Shaping an antibody Fv against a Brevundimonas PilZ domain

The target was a PilZ domain-containing protein from Brevundimonas. The site lay across several beta strands and their neighbouring loops, a surface where arginines and lysines were mixed with acidic and hydrophobic side chains.

Target sequence: MSIERRLEPRSAIEGRALIVAPAVEHTCRLIDQSRSGLRIRLDRSVSLPREGFIVDLPTGIATPVQIVWQKGMEAGLKRTGEGATLRGLVPSRLIAVRDAWQRAGGR

Starting antibody Fv: VH: QITLKESGPTLVKPTQTLTLTCTFSGFSLSTYDVDISWIRQPPGKALEWLASIGYDDNGYNNPSLKSRLTVTKDTSKNQVVLTMTNMDPVDTATYYCARSLFDPTVAIGFDIWGQGTLVTVSS VL: DIQMTQSPSSLSTSVGDRVTITCRASQDIDSALAWYQQKPGKAPKLLIYAADNLQSGVASRFSGSGSGTDFTFTISSLQPEDVATYFCQQVYQYPYTFGQGTKLEIK

Here is the predicted structure of the unmutated complex.
């Protein structure tokens, strides 16, 4: 019997990202992913709130996520909606997220 | 078949360093979703998580015991080693190693446990 | 740290009865909660993971429910072999913390 029957397939990824939430703005690396989830590694151990956005730094795509676990400098995230571009006009709820992306060097 | 077994001393004097070894088989620490964790249980009391190590060569520890714990691994021997310094009688407990599983969307927890080893700290 | 408060601390009931044990987290842990059974002198055994998923090889009379902060563990019809101590544990973020346990006995 394999635990894998109950888990989504995983694939390794590489990428630079930003985790954004109220009082949280940290760069991180994307480690692997599944259909509905992401694993990230932060550059330091910090407590993450339950909800936030993961921003792909090169593309400026912000995806809403929930933090489902943390261990060490790693966290598991569940995608809770579709990604949205931070380029151009953004809904008012994403203005703070775009500002964080721009502070991290996004254009 | 997946197995874990704790080994090490059963009696330690106060101030000494405890070293416990978890020998495992049937799985690997080479994937991101598997850790070996150390948990202890004082007689008649609740379980306490101590430390974990997995794919990353650096482990992570319970902050309440921060400077006393070191966890390391030897993947060629399928072993994880816990070192705990400055032992005290209050550290008397059964010490377990367990496999812990974390998937990006599901934290499963400790699905397979060793039998445990009682460590008594006494003069 | 996340505190886990379990209730009741002990319970004495009859074979065939429905048993309910509750666990409350001091903060939102999504569904990152496990239930364990521990018999005297033995290691804990995982029964339920992610709040409501039955571990492979565990009898169907065991179940779990809840999310966020309030969780419930149920034995639908108590059997003699179910005499044990039951623990909840949050696996949302380290340090992973356990409830104090519920000692279950048969009258």
């Amino acid at each position: 019997m394999s635990i894998e029957r109950r888990l989504e397939p995983r694939s390794a990824i590489e990428g630079r990202a930003l985790i954004v939430a109220p009082a949280v703005e940290h760069t991180c690396r994307l480690i692997d992913q599944s259909r509905s989830g992401l694993r990230i590694r932060l550059d330091r151990s910090v407590s993450l709130p339950r909800e936030g956005f993961i921003v792909d730094l090169p593309t400026g795509i912000a995806t809403p996520v929930q933090i489902v676990w943390q261990k060490g400098m790693e966290a598991g995230l569940k995608r809770t909606g579709e990604g949205a571009t931070l380029r151009g006009l953004v809904p008012s709820r994403l203005i703070a997220v775009r500002d964080a992306w721009q502070r991290a060097g996004g254009r | 078949q997946i197995t874990l077994k704790e080994s090490g001393p059963t009696l330690v004097k106060p101030t000494q360093t405890l070293t416990l070894t978890c020998t495992f088989s049937g799985f690997s620490l080479s994937t991101y979703d598997v850790d070996i964790s150390w948990i202890r249980q004082p007689p008649g009391k609740a379980l306490e998580w101590l430390a974990s190590i997995g794919y990353d060569d650096n482990g992570y520890n319970n902050p309440s015991l921060k400077s006393r714990l070191t966890v390391t691994k030897d993947t060629s021997k399928n072993q994880v080693v816990l070192t705990m310094t400055n032992m005290d009688p209050v550290d008397t407990a059964t010490y377990y190693c367990a496999r812990s599983l974390f998937d990006p969307t599901v934290a499963i927890g400790f699905d397979i446990w060793g039998q445990g080893t009682l460590v008594t700290v006494s003069s | 740290d996340i505190q886990m408060t379990q209730s009741p601390s002990s319970l004495s009931t009859s074979v065939g009865d429905r048993v309910t044990i509750t666990c409350r987290a001091s903060q939102d842990i999504d569904s990152a909660l496990a239930w364990y059974q521990q018999k005297p002198g033995k290691a804990p055994k995982l029964l339920i993971y992610a709040a409501d998923n039955l571990q492979s090889g565990v009898a169907s009379r065991f179940s779990g429910s809840g999310s966020g902060t309030d969780f419930t563990f149920t034995i639908s019809s108590l059997q003699p072999e179910d005499v044990a101590t039951y623990f909840c544990q949050q696996v949302y973020q380290y340090p992973y913390t356990f409830g104090q346990g519920t000692k279950l006995e048969i009258k």

Binder residues are marked VH or VL, and numbering runs sequentially along each chain instead of following an antibody scheme. Every structure and binding effect here was computed by a predictive model, not measured.

The starting design served as the current lead, but it could not be placed reliably on the target, so its contacts were unknown. The first variant, VL D30E, lengthened an acidic side chain in CDR-L1 by one carbon. It was predicted to bind more weakly. Its placement was also uncertain, leaving no contacts to explain the result.

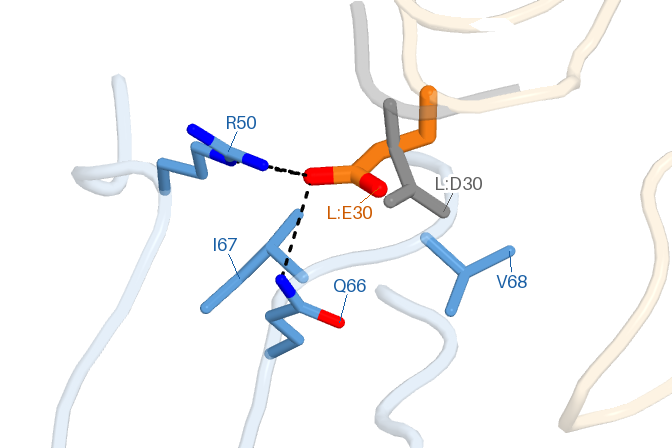
VL D30E near target R50, Q66, I67 and V68, with the old side chain in gray, the new one in orange and target residues in blue. In every panel, a dashed line is a polar contact in that particular model; only those that persist from model to model count as bonds in the text.

VH Y60M exchanged a CDR-H2 tyrosine, whose partners were unknown, for a flexible methionine. Predicted binding was reduced, and again no dependable arrangement of the complex emerged.

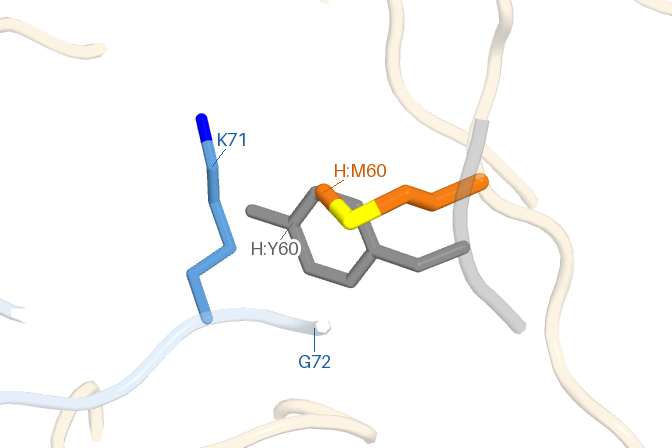
VH Y60M with target K71 and G72.

VH D35P removed a negative charge from CDR-H1 and introduced proline, which restricts the backbone. The mutation was predicted to be damaging. Either the missing charge or the stiffer backbone could have mattered, but the model was too uncertain to distinguish them.

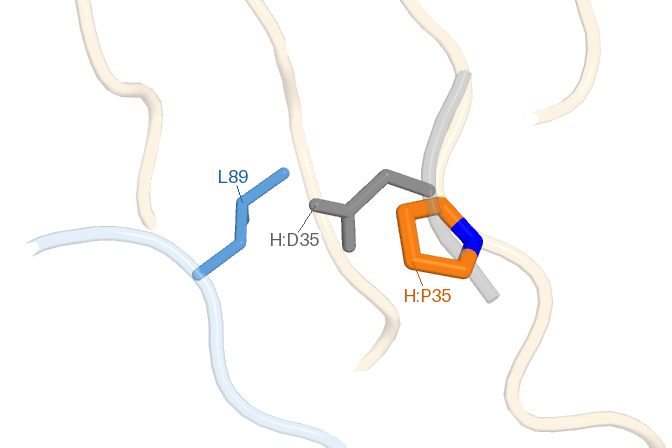
VH D35P with target L89, the old binder laid onto the new pose.

In CDR-H3, VH T105F replaced a small polar side chain with a large hydrophobic ring. This variant was a poorer predicted binder than the start, and neither residue could be assigned trustworthy contacts.

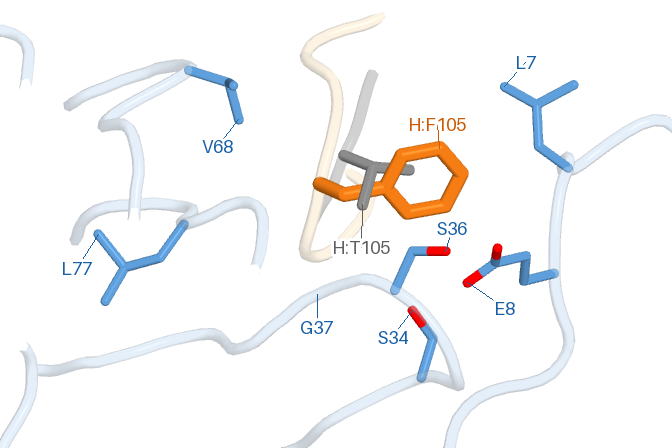
VH T105F among target L7, E8, S34, S36 and L77.

VL Y96T went the opposite way in size, trimming a CDR-L3 aromatic to threonine. It was expected to reduce affinity. The binding mode remained unresolved, and the starting design stayed the current lead.

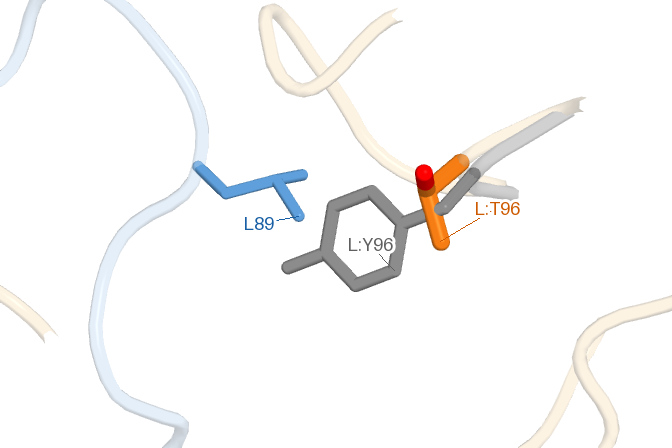
VL Y96T with target L89, the old binder superimposed on the new pose.

VH Y60D returned to the CDR-H2 tyrosine, this time substituting a short acid. The variant was predicted to bind more tightly and became the current lead. The complex now had a credible geometry, in which VH D60 just grazed target G72. Extra negative charge may have suited this basic surface, but so faint a contact did not explain the gain.

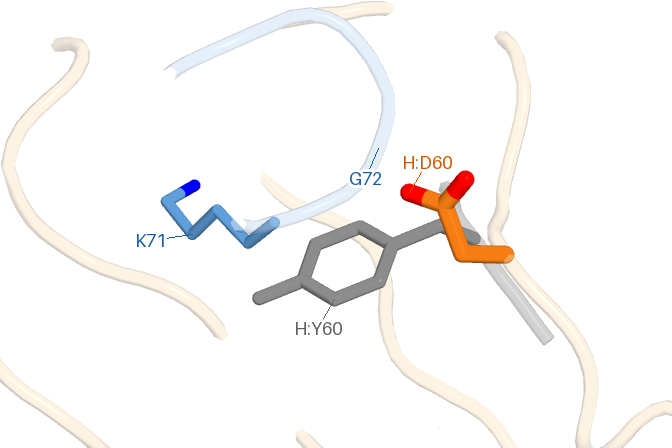
VH Y60D beside target K71 and G72.

VH Y32I altered a CDR-H1 tyrosine that lay against target I31, D32 and R39. Its side chain hydrogen-bonded to the backbone of target I31, and its own backbone bonded to target R39. Predicted binding was improved, and the mutation was carried forward. Isoleucine gave up target I31 but kept the other packing and the bond to R39. The tyrosine hydroxyl was apparently dispensable, and a compact side chain may have fitted more easily.

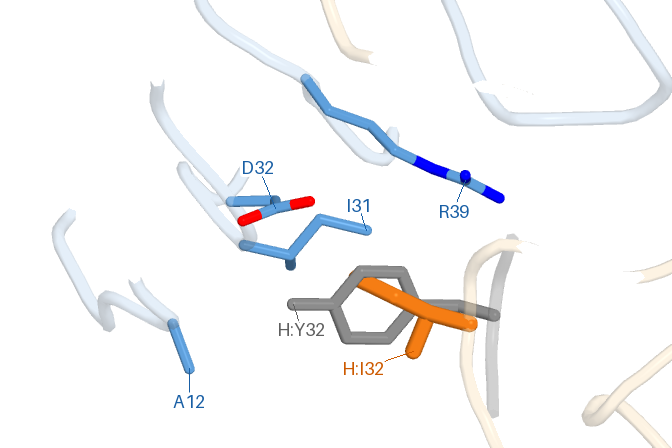
VH Y32I with target A12, I31, D32 and R39.

VL L54V/Q55F/Y94R/Y96H changed two loops at once. In CDR-L2, L54 had brushed target R6, and Q55 target I3 and R6. In CDR-L3, Y94 had rested on target K71 and G72, while Y96 only just reached K71. The combination was predicted to be severely damaging, and the Fv no longer had a reliable placement. An arginine beside target K71 could have caused repulsion, although no mutation was tested apart from the others.

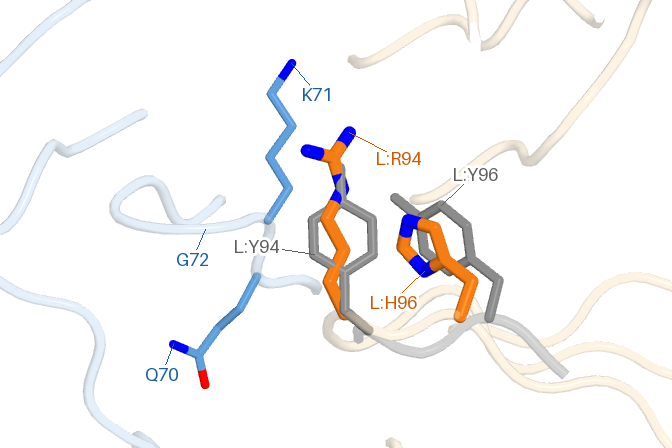
VL Y94R/Y96H near target Q70, K71 and G72.

The next variant combined VH T31N/N58D/D60Y with VL V91I. VH T31 and N58 had made no consistent contact, while VH D60 had skimmed target G72 and VL V91 target W69. It was a better predicted binder, and all four mutations entered the current lead.

The restored VH Y60 packed against target G72, and VH D58 lightly touched target M73. VH N31 still had no steady partner, and VL I91 remained marginal to target W69. Elsewhere, the VH F102 backbone gained a hydrogen bond to target R39, while VH D33 lost its packing on target R10 and came close to the like-charged target D32. The new packing and hydrogen bond may have outweighed those costs. No single mutation could be credited, but aspartate at VH 60 was evidently not essential in this setting.

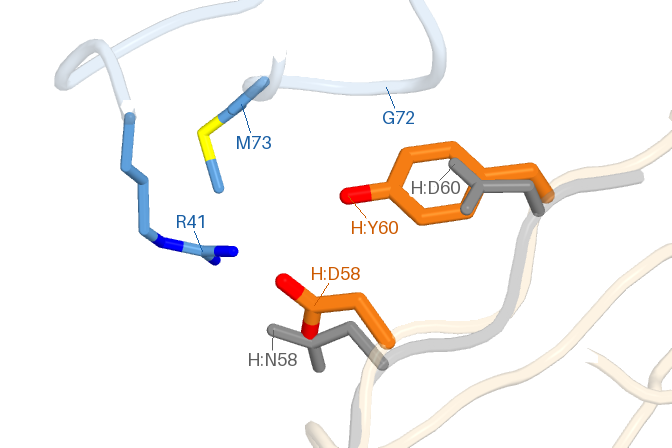
VH N58D/D60Y with target R41, G72 and M73.

VH D35Q/P104A was then paired with VL D30W/Y92S. VH D35 had formed a salt bridge with target K71. VH P104 had nestled among target R10, D32, Q33, G37 and L38, with a main-chain hydrogen bond to target L77. VL D30 had formed a salt bridge with target R50 and touched V68, while VL Y92 had covered target I67, V68 and W69 and hydrogen-bonded to the backbones of I67 and Q70. The variant was predicted to bind far more weakly, with no convincing placement. Removing two salt bridges and much packing together was probably too costly, though the individual shares were unknown.

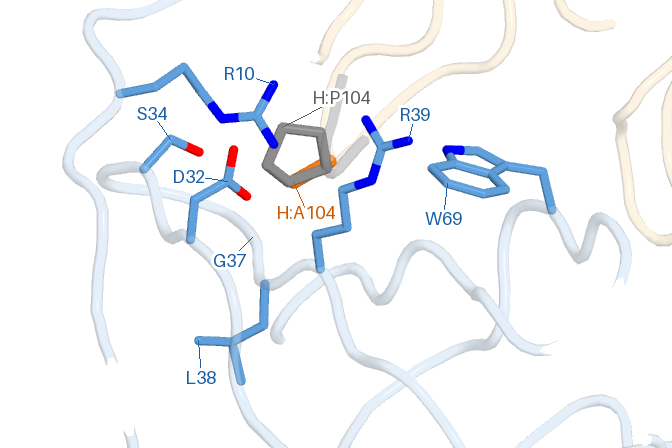
VH P104A among target R10, D32, G37, L38 and R39.

VL Q93Y replaced a CDR-L3 glutamine that both hydrogen-bonded to and packed against target Q70. Predicted binding was reduced. Tyrosine touched target S47 and Q70 but lacked the hydrogen bond, and VH Y55 lost its bond and packing with target E74. In return, VH Y60 reached target K71, VL Y94 bonded to target S45, and VH D103 exchanged packing on target R10 for a salt bridge. These additions seemingly did not repay the lost polar contacts.

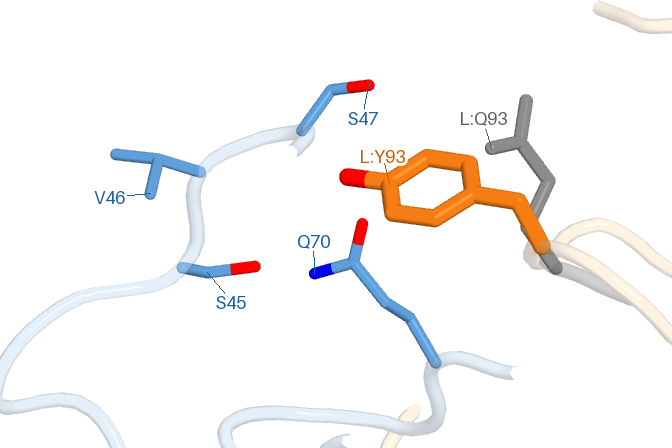
VL Q93Y with target S45, V46, S47 and Q70.

VH T105Y enlarged a CDR-H3 threonine that leaned on target K78. It was expected to reduce affinity sharply. The ring kept that contact and added target E8 and S36. Once more, VH D103 gained a salt bridge to target R10 while VH Y55 parted from target E74. Together with the earlier phenylalanine result, this suggested that an aromatic ring here was too bulky, perhaps shifting the Fv at the expense of contacts elsewhere.

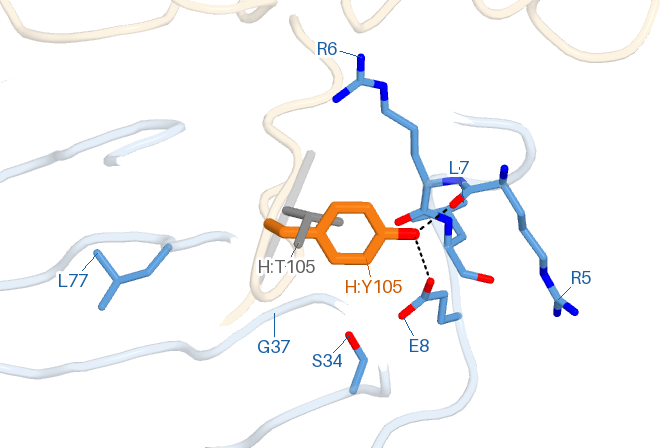
VH T105Y near target R6, L7, E8, S34 and L77.

VH F102Q put a polar amide in place of a phenylalanine that lay on target W69 and K71 and bonded through its backbone to target R39. This was a much poorer predicted binder. Glutamine still reached W69 and K71, but the backbone bond disappeared. A flat hydrophobic ring probably matched the tryptophan and the lysine's carbon chain better, and may also have held the loop in position.

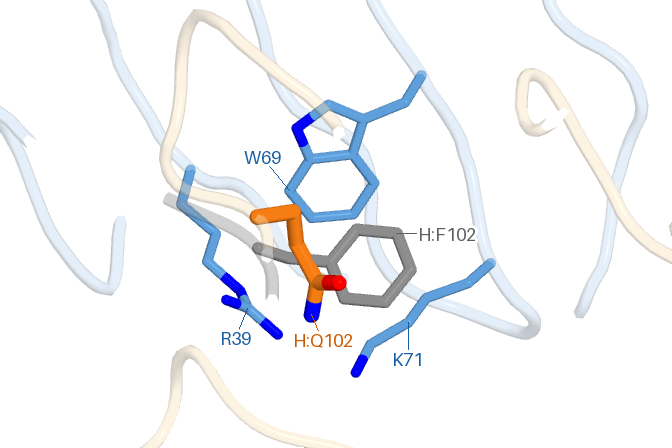
VH F102Q with target R39, W69 and K71.

VL Y92N shortened the tyrosine that spanned target I67, V68 and W69 and bonded to the backbones of I67 and Q70. Predicted binding fell steeply. Asparagine retained the main-chain bond to target Q70 and found the backbone of V68 instead of I67, but the packing was gone. So were the salt bridge from VL D30 to target R50 and the contacts of VH Y55 with target E74. VH T105 picked up target S36, and VL Q55 target I3. Hydrogen bonding alone appeared unable to replace the ring's broad surface.

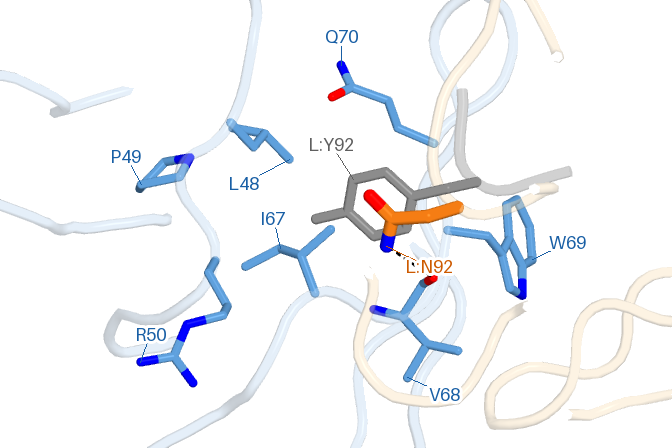
VL Y92N alongside target R50, I67, V68, W69 and Q70.

Another variant joined VH V106L/A107W to VL D30V/Y92M. VH V106 had contacted target L7, and VH A107 target W69. VL D30 had paired with target R50, and VL Y92 had lain along target I67 to Q70. The set was predicted to be strongly damaging.

VH L106 left target L7 and merely brushed R6 and W69, while VH W107 stayed on W69. VL V30 touched target R50 and Q66 without a salt bridge, and VL M92 kept only its packing on target I67 and main-chain bond to Q70. VH F102 lost its bond to target R39, and VH R99 approached the similarly positive target R6. Despite some new packing elsewhere, crowding and poorer charge pairing were plausible causes, though the mutations could not be separated.

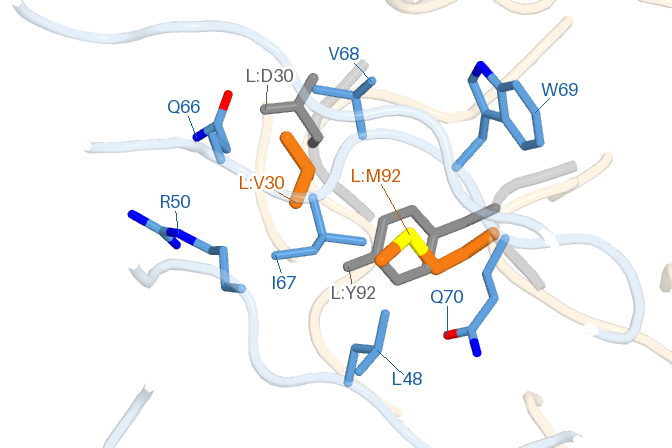
VL D30V/Y92M with target R50, Q66, I67, V68, W69 and Q70.

VH D58W/F102Q/A107W came with VL Q93T. Beforehand, VH D58 had grazed target M73, VH F102 had engaged target R39, W69 and K71, VH A107 had sat on target W69, and VL Q93 had bonded to target Q70. Expected affinity was greatly reduced, and the complex could not be modelled with confidence. VH F102Q had already been damaging alone and likely contributed, while the roles of the others remained open.

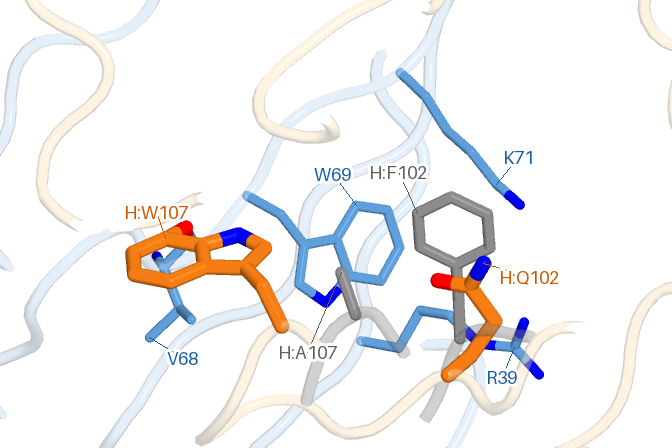
VH F102Q/A107W near target R39, V68, W69 and K71.

VL L33F enlarged a CDR-L1 leucine that had no persistent contact with the target. The variant was predicted to bind more tightly and became the current lead. Phenylalanine made no steady contact either, so direct interactions did not explain the result. This position usually points into the VL core, where a larger side chain might have adjusted how the loop was supported.

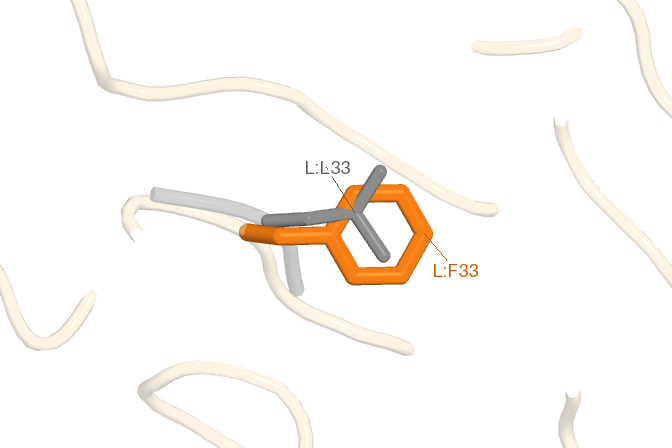
VL L33F, with no target residue close enough to be drawn.

That variant was the best overall, a far better predicted binder than the start, with a confidently modelled interface. It carried VH T31N/Y32I/N58D and VL L33F/V91I, with VH 60 back at its original tyrosine.

Final design: VH: QITLKESGPTLVKPTQTLTLTCTFSGFSLSNIDVDISWIRQPPGKALEWLASIGYDDDGYNNPSLKSRLTVTKDTSKNQVVLTMTNMDPVDTATYYCARSLFDPTVAIGFDIWGQGTLVTVSS VL: DIQMTQSPSSLSTSVGDRVTITCRASQDIDSAFAWYQQKPGKAPKLLIYAADNLQSGVASRFSGSGSGTDFTFTISSLQPEDVATYFCQQIYQYPYTFGQGTKLEIK

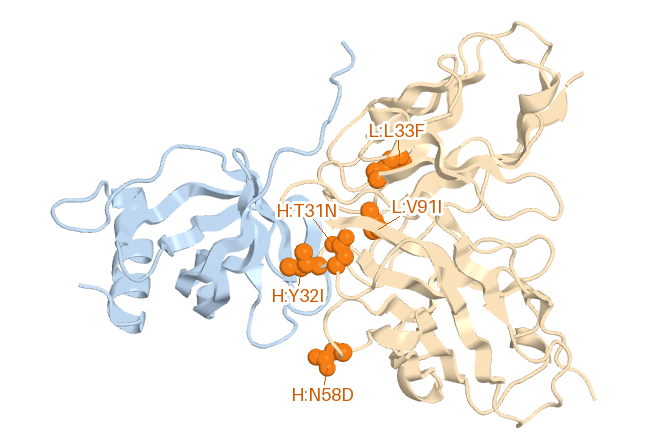
The whole final complex, with the target in pale blue, the binder in pale orange and side chains that differ from the start as orange spheres.

The predictions favored a binder that covered the target strand around W69 with aromatic rings. The clearest evidence was for VH F102 on target W69 and K71, and VL Y92 along target I67 to W69. Next to these, they preferred a hydrogen-bonding glutamine at VL 93 for target Q70 and a small threonine at VH 105 against target K78. The rest of the modelled CDR-H3 contact was largely nonpolar: VH P104 lay among target R10, D32 and G37 to R39, VH A107 on target W69, and VH V106 and I108 on target L7.

Around that centre, the favored design met basic residues with acids. VH D33, D35 and D56 paired with target R10, K71 and R41 respectively, VL D28 with target R50, and VL D30 with target R50 and K78, although the worth of each bridge was not isolated. Tyrosines at VH 55, VH 60 and VL 94 met target E74, G72 and K71, and isoleucine was preferred to tyrosine at VH 32. The predictions argued against polar replacements for the central rings, aromatic bulk at VH 105 or VL 93, and combinations that stripped away salt bridges. The mutations that lasted were at the margins of the interface or outside it, and left its central side chains intact.